Minibinder variants against an Actinokineospora ricin B lectin domain-containing protein

The target was the ricin B lectin domain-containing protein of Actinokineospora auranticolor.

Target sequence: MTALAASPATAAVDPGWYHLRSTVRGTCVPNTVPTTLQGCGGTDTAWVVDTDGTTGYRISYDGQCLNSAQDKVWLSSCDTGTQYWDIQLTQSGTALKLTNVSGRVLSVSAAKVLTVKPTGAAEQSWTLVPL

Starting binder sequence: QVKISNGLPKELKEVLEALANAKKGRAEFEVGGKKFKIPPSHRMFKKLIKEAYKTPERKKITEKLLEKLKKAKNPEEAIKALNEFFRELKKAIQ

Predicted complex (target, then binder):
Amino acid sequence: MTALAASPATAAVDPGWYHLRSTVRGTCVPNTVPTTLQGCGGTDTAWVVDTDGTTGYRISYDGQCLNSAQDKVWLSSCDTGTQYWDIQLTQSGTALKLTNVSGRVLSVSAAKVLTVKPTGAAEQSWTLVPL
Amino acid sequence: QVKISNGLPKELKEVLEALANAKKGRAEFEVGGKKFKIPPSHRMFKKLIKEAYKTPERKKITEKLLEKLKKAKNPEEAIKALNEFFRELKKAIQ
Repeated sequence: MTALAASPATAAVDPGWYHLRSTVRGTCVPNTVPTTLQGCGGTDTAWVVDTDGTTGYRISYDGQCLNSAQDKVWLSSCDTGTQYWDIQLTQSGTALKLTNVSGRVLSVSAAKVLTVKPTGAAEQSWTLVPL
Repeated sequence: QVKISNGLPKELKEVLEALANAKKGRAEFEVGGKKFKIPPSHRMFKKLIKEAYKTPERKKITEKLLEKLKKAKNPEEAIKALNEFFRELKKAIQ
């Protein structure tokens, strides 16, 4: 019998407008205060996701990018170097893992607070839902 | 600044130029007497817009966008139309 090893693959996310939805909770990251997740809908949870093809993905709203450092996530300029995210399929192949430039992963705490943590340390499964 | 050739209806040309040129602030355009302000997507549209009208298939896809924008009642519906347009155009280019 041949065993298939599933390697993590960089997800090819088409540029566009998306809701950033926690796969487990079904709630979305708001585009004005991205600290606590809320119900998905309309333009309040819409994000532009794009890439230059080499540096990683940006996740932005109104010209400001989702940035992170240590355990914090915030909106700021798209020229800091910390706006880039590597987007990969999870081991299940049905959801996404978003890794920042420091190797930490976009996460949701039990209180629905957005954060970044080491792989496996928190709820880290996401869906990009096209508007 | 990106400029679109005269191969497209004026309304559609204005929409595409607004999308391609809105680097910060919202892309603003008017279709069917309705004004829209949507989050900027400059990087994704700047590269694709030069391809939007180079073939009959691509022109058809782009004109379909105009018809959907005329029917859109709110920014969310306009964004959905733009998302569909972008994906169809990218597929036609491949």

All structures and outcomes here reflect a model's predictions, not laboratory measurements.

1. Pro40Ser replaced a binder loop proline that rested against target Asp62. Predicted affinity rose over that of the starting design, and this variant became the baseline. Ser40 only grazed target Trp17 and Val48, but both its neighbors gained hydrogen bonds: the Pro39 backbone to target Trp17, and Ser41 to target Asp50. Binder Arg26 lost its hydrogen bond to target Tyr61. Removing the rigid proline ring probably let the loop settle into a better position.

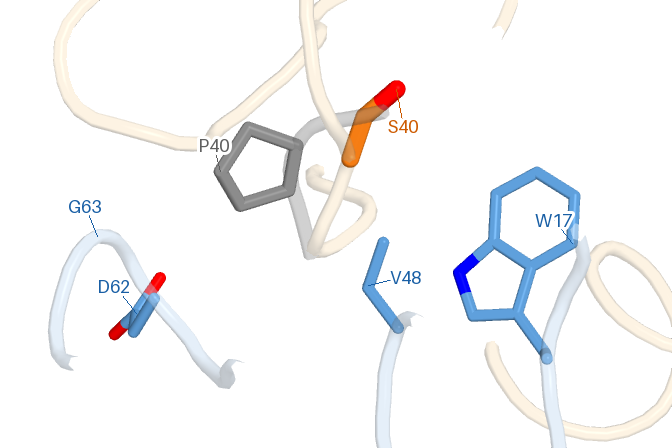
Pro40Ser near target Trp17, Val48, Asp62 and Gly63, with the old side chain gray, the new one orange and target residues blue. These views use one predicted model apiece and draw its polar contacts as dashes; only those that persist from model to model count as bonds in the text.

2. Phe45Arg changed a residue in the binder's second helix that packed on target Trp17. The variant was about level with the baseline by the score and was not kept. Arg45 lay against target Pro15 and hydrogen-bonded to its backbone, while binder Arg43 gained packing on target Asp50. Either these contacts offset the lost aromatic packing, or that packing had contributed little.

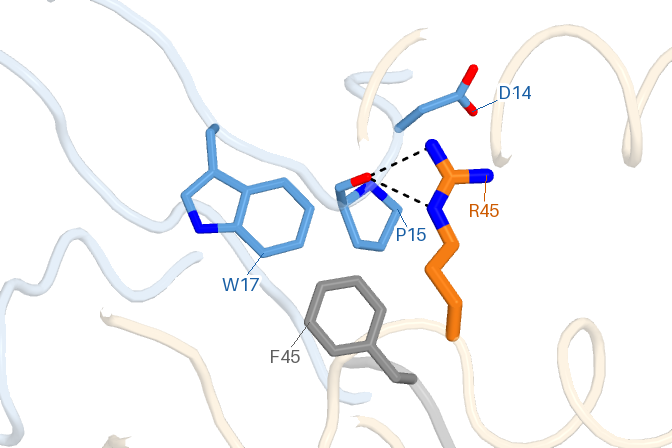
Phe45Arg with target Asp14, Pro15 and Trp17.

3. Arg26Gln/Leu82Phe altered the binder's first strand, where Arg26 formed a salt bridge with target Asp62, and its fourth helix, where Leu82 touched target Trp17. The model rated the variant less likely to bind. Gln26 met Asp62 through packing and a neutral hydrogen bond. Phe82 still touched Trp17, but binder Ile38 no longer did. The lost charge pair or crowding around the tryptophan could each have been responsible.

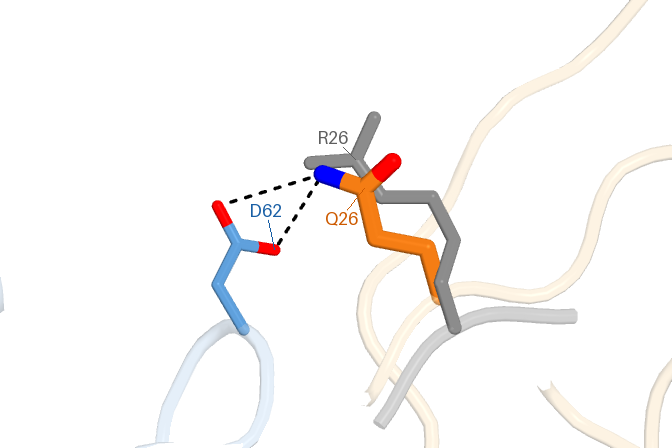
Arg26Gln with target Asp62.

4. Ile79Val removed a methyl group from a fourth-helix side chain that sat against target Trp17 and Leu131. Predicted affinity fell. Val79 reached both residues, yet binder Ile38 again lost contact with Trp17. The smaller side chain probably left the hydrophobic cluster around this ring less snugly filled.

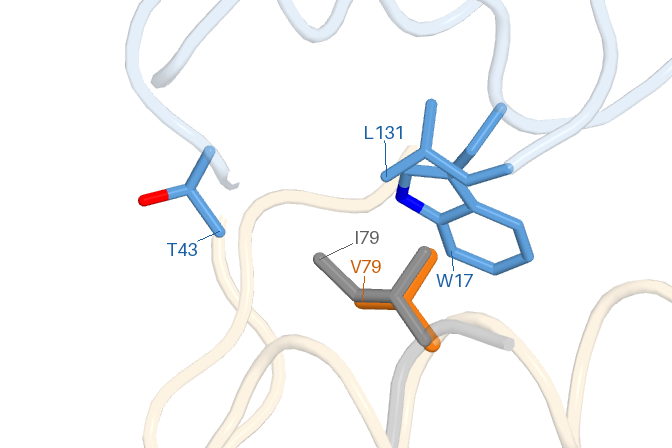
Ile79Val with target Trp17, Thr43 and Leu131.

5. Ser40Trp/Asn83Phe put aromatic rings at two binder positions. Ser40 had lightly brushed target Trp17 and Val48, and Asn83, in the fourth helix, had packed on Trp17 and hydrogen-bonded to its backbone. The variant was far inferior by the score. The model could not place it reliably on the target, so no new contacts could be read. Phenylalanine cannot make the asparagine's side-chain hydrogen bond, and tryptophan may have been too bulky for the loop, but the two effects could not be separated.

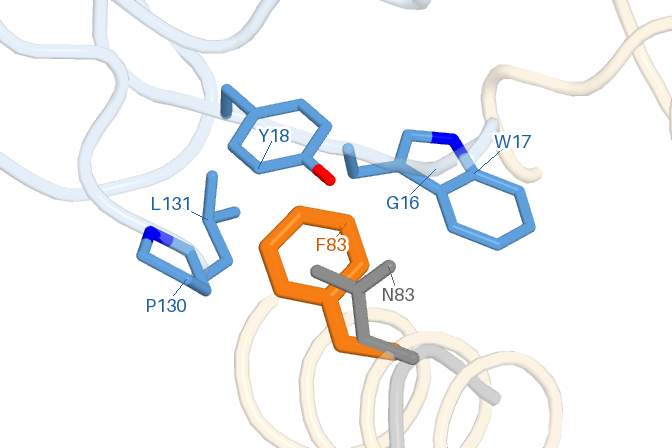
Asn83Phe, laid onto the baseline's pose, with target Gly16, Trp17, Tyr18, Pro130 and Leu131.

6. Lys24Glu/Lys80Tyr replaced two binder lysines: Lys24, in a loop at the fringe of target Asp62 and Gly63, and Lys80, on the fourth helix against target Leu131. By the model, binding became less likely. Glu24 stayed peripheral, Tyr80 kept the Leu131 contact, and binder Arg43 gained packing on target Asp50. These contacts did not explain the decline, though a negative charge near Asp62 may have been unfavorable.

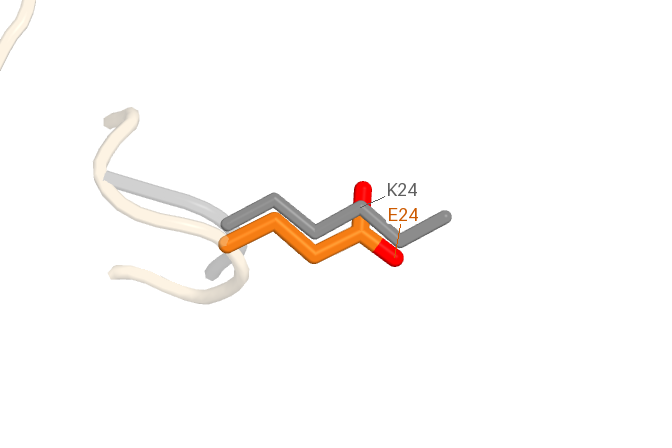
Lys24Glu, with no target residue near enough to be drawn.

7. Phe45Trp/Lys80Ala enlarged the binder ring that touched target Trp17 and shortened the side chain that lay on target Leu131. Predicted affinity fell sharply. Trp45 remained on Trp17, Ala80 scarcely reached Leu131, and binder Phe86 shifted from Trp17 to target Pro15. The larger ring may have disturbed the packing around Trp17, while alanine gave up the hydrophobic surface of the lysine's long chain. Either or both could have mattered.

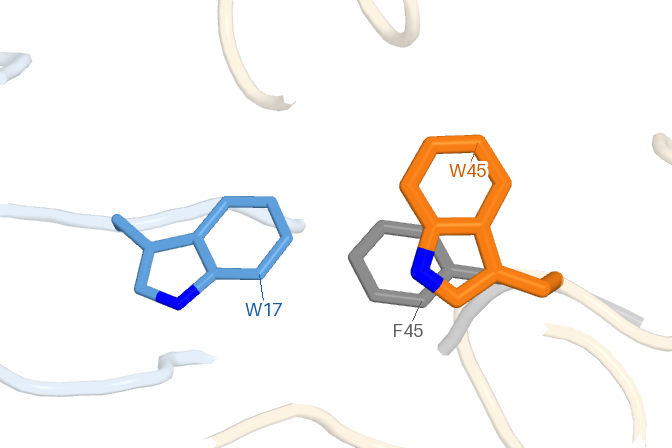
Phe45Trp with target Trp17.

8. Arg43Ala/Lys80His changed binder Arg43, in the second helix, which lay against target Arg58 despite their like charges, and Lys80, which packed on target Leu131. This variant was inferior by the score. Ala43 made no lasting contact. His80 packed on Leu131 and hydrogen-bonded to its backbone, and binder Phe45 gained contact with target Gly16. Any relief of charge repulsion was apparently outweighed, perhaps by the loss of arginine's packing or by a ring at position 80.

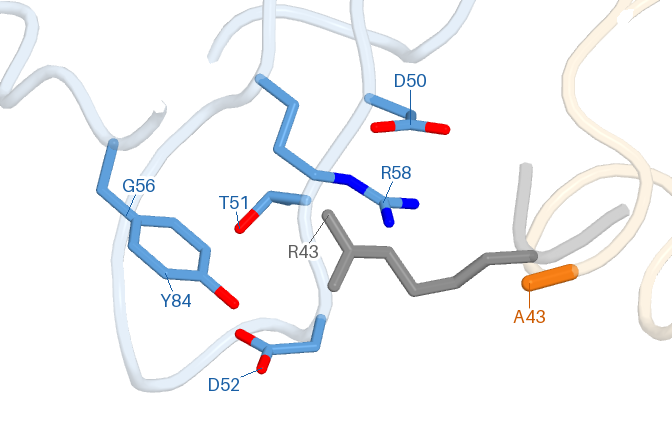
Arg43Ala with target Asp50, Thr51, Asp52, Arg58 and Tyr84.

9. Pro39Leu/Met44Arg replaced binder Pro39, a second-strand residue that packed on target Tyr61 and made a backbone hydrogen bond to Trp17, and binder Met44, which reached from the second helix to target Pro15 and Asp50. The model judged the variant much less likely to bind and found no dependable arrangement for the complex. Leucine may have changed the strand's shape, or arginine may have brought charge to a spot suited to a nonpolar side chain.

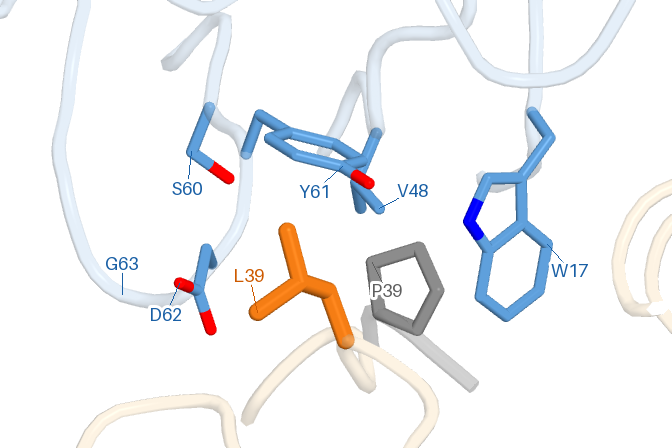
Pro39Leu with target Trp17, Val48, Ser60, Tyr61, Asp62 and Gly63.

10. Lys80Tyr was tried alone, at the binder position resting on target Leu131. Predicted affinity dropped. Tyr80 preserved that contact, but binder Phe86 came off target Trp17. A rigid ring seemed to suit this position less well than a flexible lysine, and this replacement could by itself have accounted for the decline in variant 6.

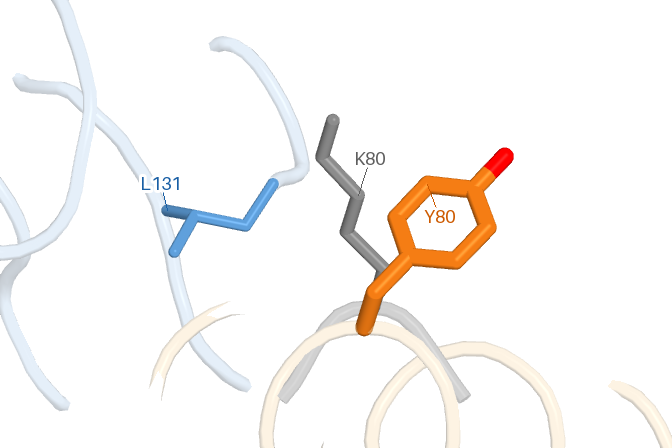
Lys80Tyr with target Leu131.

11. Gly25Arg added a long, charged side chain to a binder loop that had only skimmed target Asp62 and Gly63. Predicted affinity was essentially unchanged, and the baseline stood. Arg25 packed on both residues, formed a salt bridge with Asp62 and hydrogen-bonded to its backbone. These contacts may have added little because binder Arg26 already paired with that aspartate, or because the loop paid a price for losing glycine.

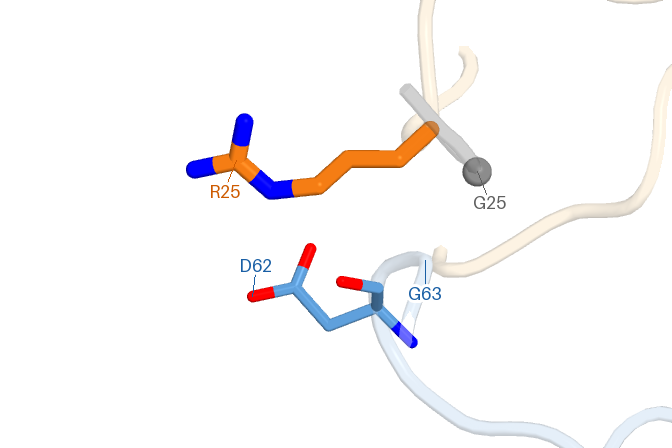
Gly25Arg with target Asp62 and Gly63.

12. Pro75Glu replaced a fourth-helix proline of the binder that was only marginally in contact with target Thr43. The variant was superior by the score and became the baseline, now carrying Ser40 and Glu75. The glutamate packed on Thr43 and hydrogen-bonded to target Tyr61. Its length probably let it span a gap that proline could not, with the carboxylate accepting a hydrogen bond from the tyrosine.

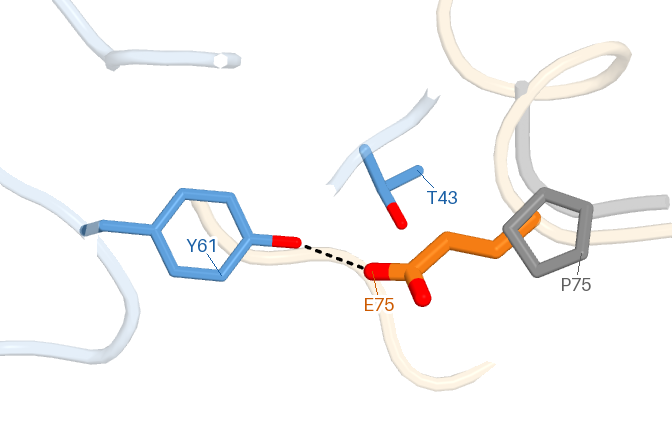
Pro75Glu with target Thr43 and Tyr61.

13. Phe45Tyr/Arg87Gln added a hydroxyl to the binder ring on target Trp17 and neutralized a fourth-helix arginine that brushed target Pro130 and Leu131. Binding was far less likely, by the model. Tyr45 packed along target Pro15, Gly16 and Trp17 and hydrogen-bonded to the backbones of the first two, while Gln87 was in faint contact with target Asp14. The added contacts offered no explanation for so large a loss, and neither replacement could be singled out.

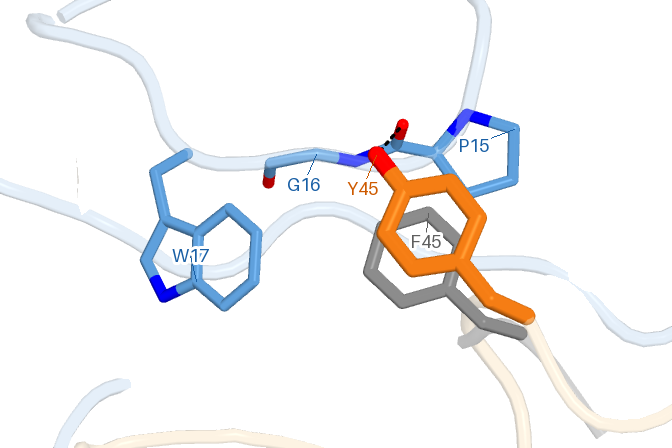
Phe45Tyr with target Pro15, Gly16 and Trp17.

14. Arg43Asp/Ile79Leu reversed the binder charge beside target Arg58 and moved the branch point of the side chain that packed on target Trp17 and Leu131. Predicted affinity declined. Asp43 formed a salt bridge with Arg58, and Leu79 retained both hydrophobic partners. However, target Asp50 and Asp52 were also nearby, so this patch may have favored a positive residue overall. Leucine may also have fitted less closely than isoleucine.

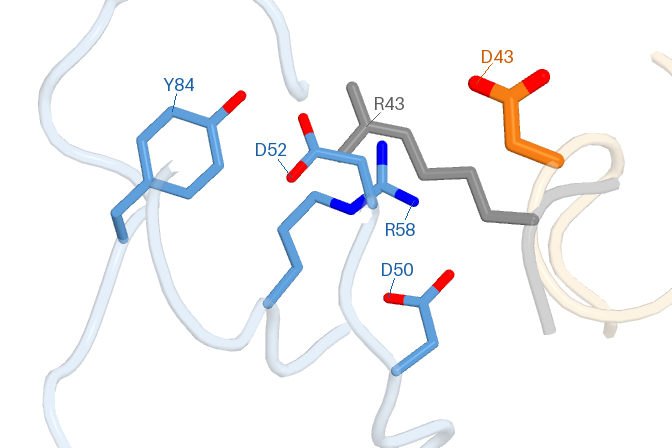
Arg43Asp with target Asp50, Asp52, Arg58 and Tyr84.

15. Ile38Phe/Glu75Asp enlarged binder Ile38, which packed on target Trp17 from the second strand, and shortened Glu75, which touched target Thr43 and hydrogen-bonded to Tyr61. By the score, the result was greatly inferior. Phe38 held no stable contact, Asp75 lost the hydrogen bond and hardly reached Thr43, and binder Met44 lost its packing on Trp17. Aspartate was probably too short and phenylalanine a poor fit beside the tryptophan, though their shares of the loss were unknown.

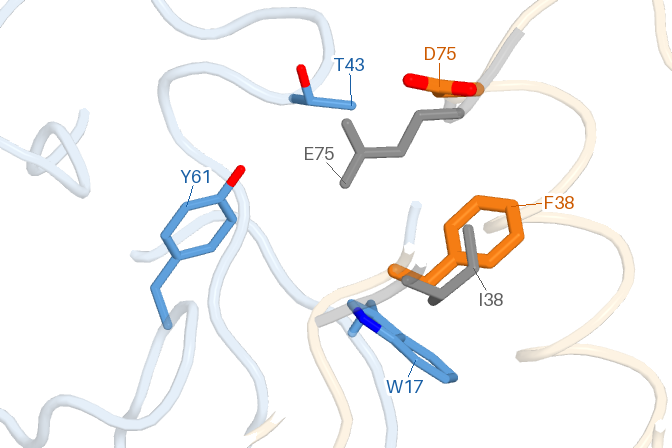
Glu75Asp and Ile38Phe with target Trp17, Thr43 and Tyr61.

16. Glu75Tyr/Glu76Asp changed adjacent glutamates on the binder's fourth helix. Glu75 had engaged target Thr43 and Tyr61, and Glu76 had rested on target Gly42. Predicted affinity fell steeply. Tyr75 packed on Thr43 but made no hydrogen bond to Tyr61. Asp76 stayed on Gly42 and gained a hydrogen bond to the Thr43 backbone, while binder Met44 lost contact with target Val48. The missing Tyr61 bond or a small shift of the binder may have contributed.

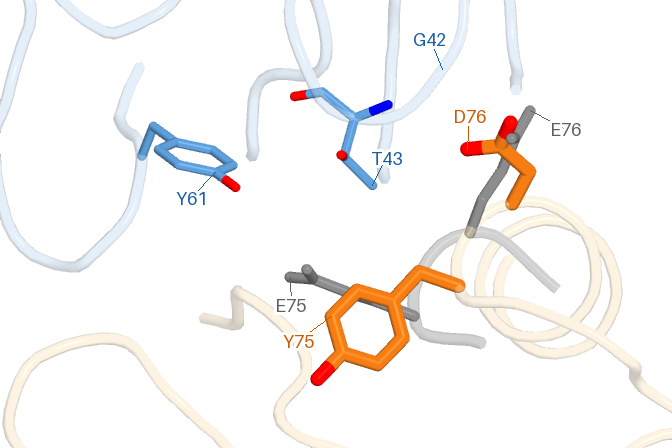
Glu76Asp and Glu75Tyr with target Gly42, Thr43 and Tyr61.

17. Met44Lys placed a charge on the binder side chain that lay across target Pro15, Gly16, Trp17 and Val48. The model found this variant much less likely to bind. Lys44 touched target Pro15 and Thr51, leaving the rest of the patch. Lysine is similar to methionine in length, so its charged tip was the likely problem on this largely nonpolar surface. The same reasoning would fit Met44Arg in variant 9.

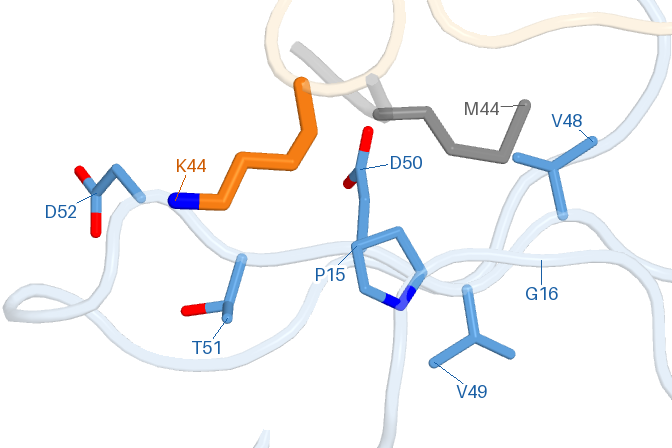
Met44Lys with target Pro15, Gly16, Val48, Asp50 and Thr51.

18. Phe45Tyr/Glu75Pro combined a tyrosine at the binder position touching target Trp17 with a return to proline where Glu75 met target Thr43 and Tyr61. It was inferior to the baseline by the score. Tyr45 packed on target Pro15 and Gly16 and hydrogen-bonded to their backbones, but left Trp17. Pro75 barely reached Thr43 and lacked the Tyr61 bond. Undoing the gain of variant 12 could have explained the result, so the tyrosine's own effect remained uncertain.

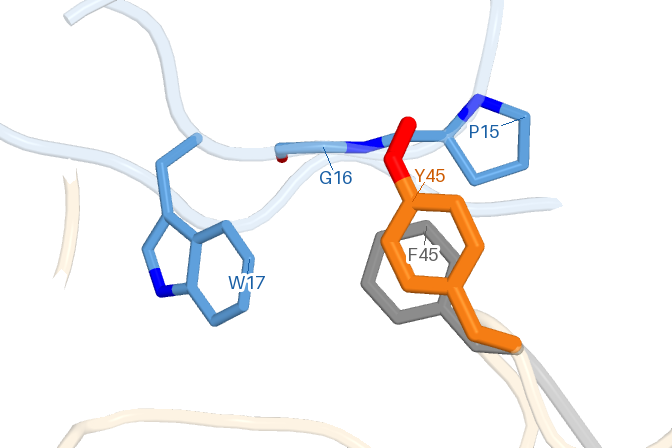
Phe45Tyr with target Pro15 and Gly16, and nearby Trp17.

19. Phe45Ser/Lys90Arg removed the binder ring on target Trp17 and replaced the fourth-helix lysine that packed on target Asp14 and formed a salt bridge with it. Predicted affinity rose, and both replacements were carried forward. Ser45 had no persistent target contact. Arg90 still packed on Asp14, but a hydrogen bond to the backbone of target Pro15 took the place of the salt bridge. Arginine's broad guanidinium group may have suited this loop, or serine may have eased crowding near Trp17; neither was tested alone.

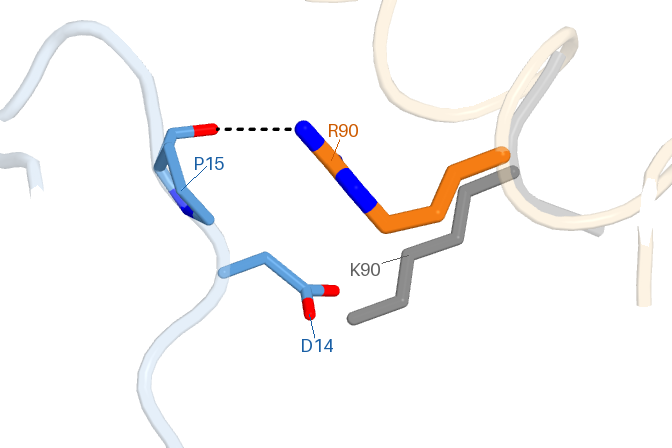
Lys90Arg with target Asp14 and Pro15.

Variant 19 was the best design overall, carrying Pro40Ser/Phe45Ser/Pro75Glu/Lys90Arg. It was far superior to the starting design by the score, and its interface was predicted with confidence.

Final binder sequence: QVKISNGLPKELKEVLEALANAKKGRAEFEVGGKKFKIPSSHRMSKKLIKEAYKTPERKKITEKLLEKLKKAKNEEEAIKALNEFFRELRKAIQ

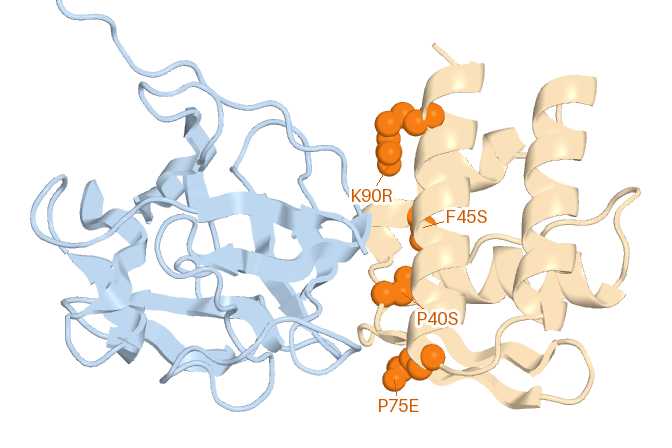
The final complex, with the target pale blue, the binder pale orange and side chains that differ from the start as orange spheres.

The predictions favored a binder that enclosed target Trp17 in closely fitted, mostly nonpolar side chains. Binder Ile38, Met44, Ile79, Leu82 and Phe86 formed this cluster, while Asn83 and the Pro39 backbone supplied hydrogen bonds to the tryptophan. Single replacements most directly supported an uncharged methionine at 44, isoleucine over valine at 79, and lysine over tyrosine at 80, against target Leu131. The ring at position 45 appeared dispensable.

Around that center, the model preferred serine to proline at binder position 40, with neighboring Ser41 hydrogen-bonding to target Asp50 and Arg58. It also favored glutamate at 75 against target Thr43, although the hydrogen bond to Tyr61 was absent from the final structure. The best design had binder arginines near the target's acidic residues: Arg26 at Asp62, Arg43 at Asp50 and Asp52, and Arg90 at Asp14. Their individual contributions were not isolated.

The predictions argued against a positive charge at binder position 44 and, from paired replacements only, against larger aromatic side chains around target Trp17 or shortening the residues at 43 and 75. Extra hydrogen bonds or salt bridges at the rim did not reliably raise predicted affinity, so the packing around Trp17 appeared to be the first thing to preserve.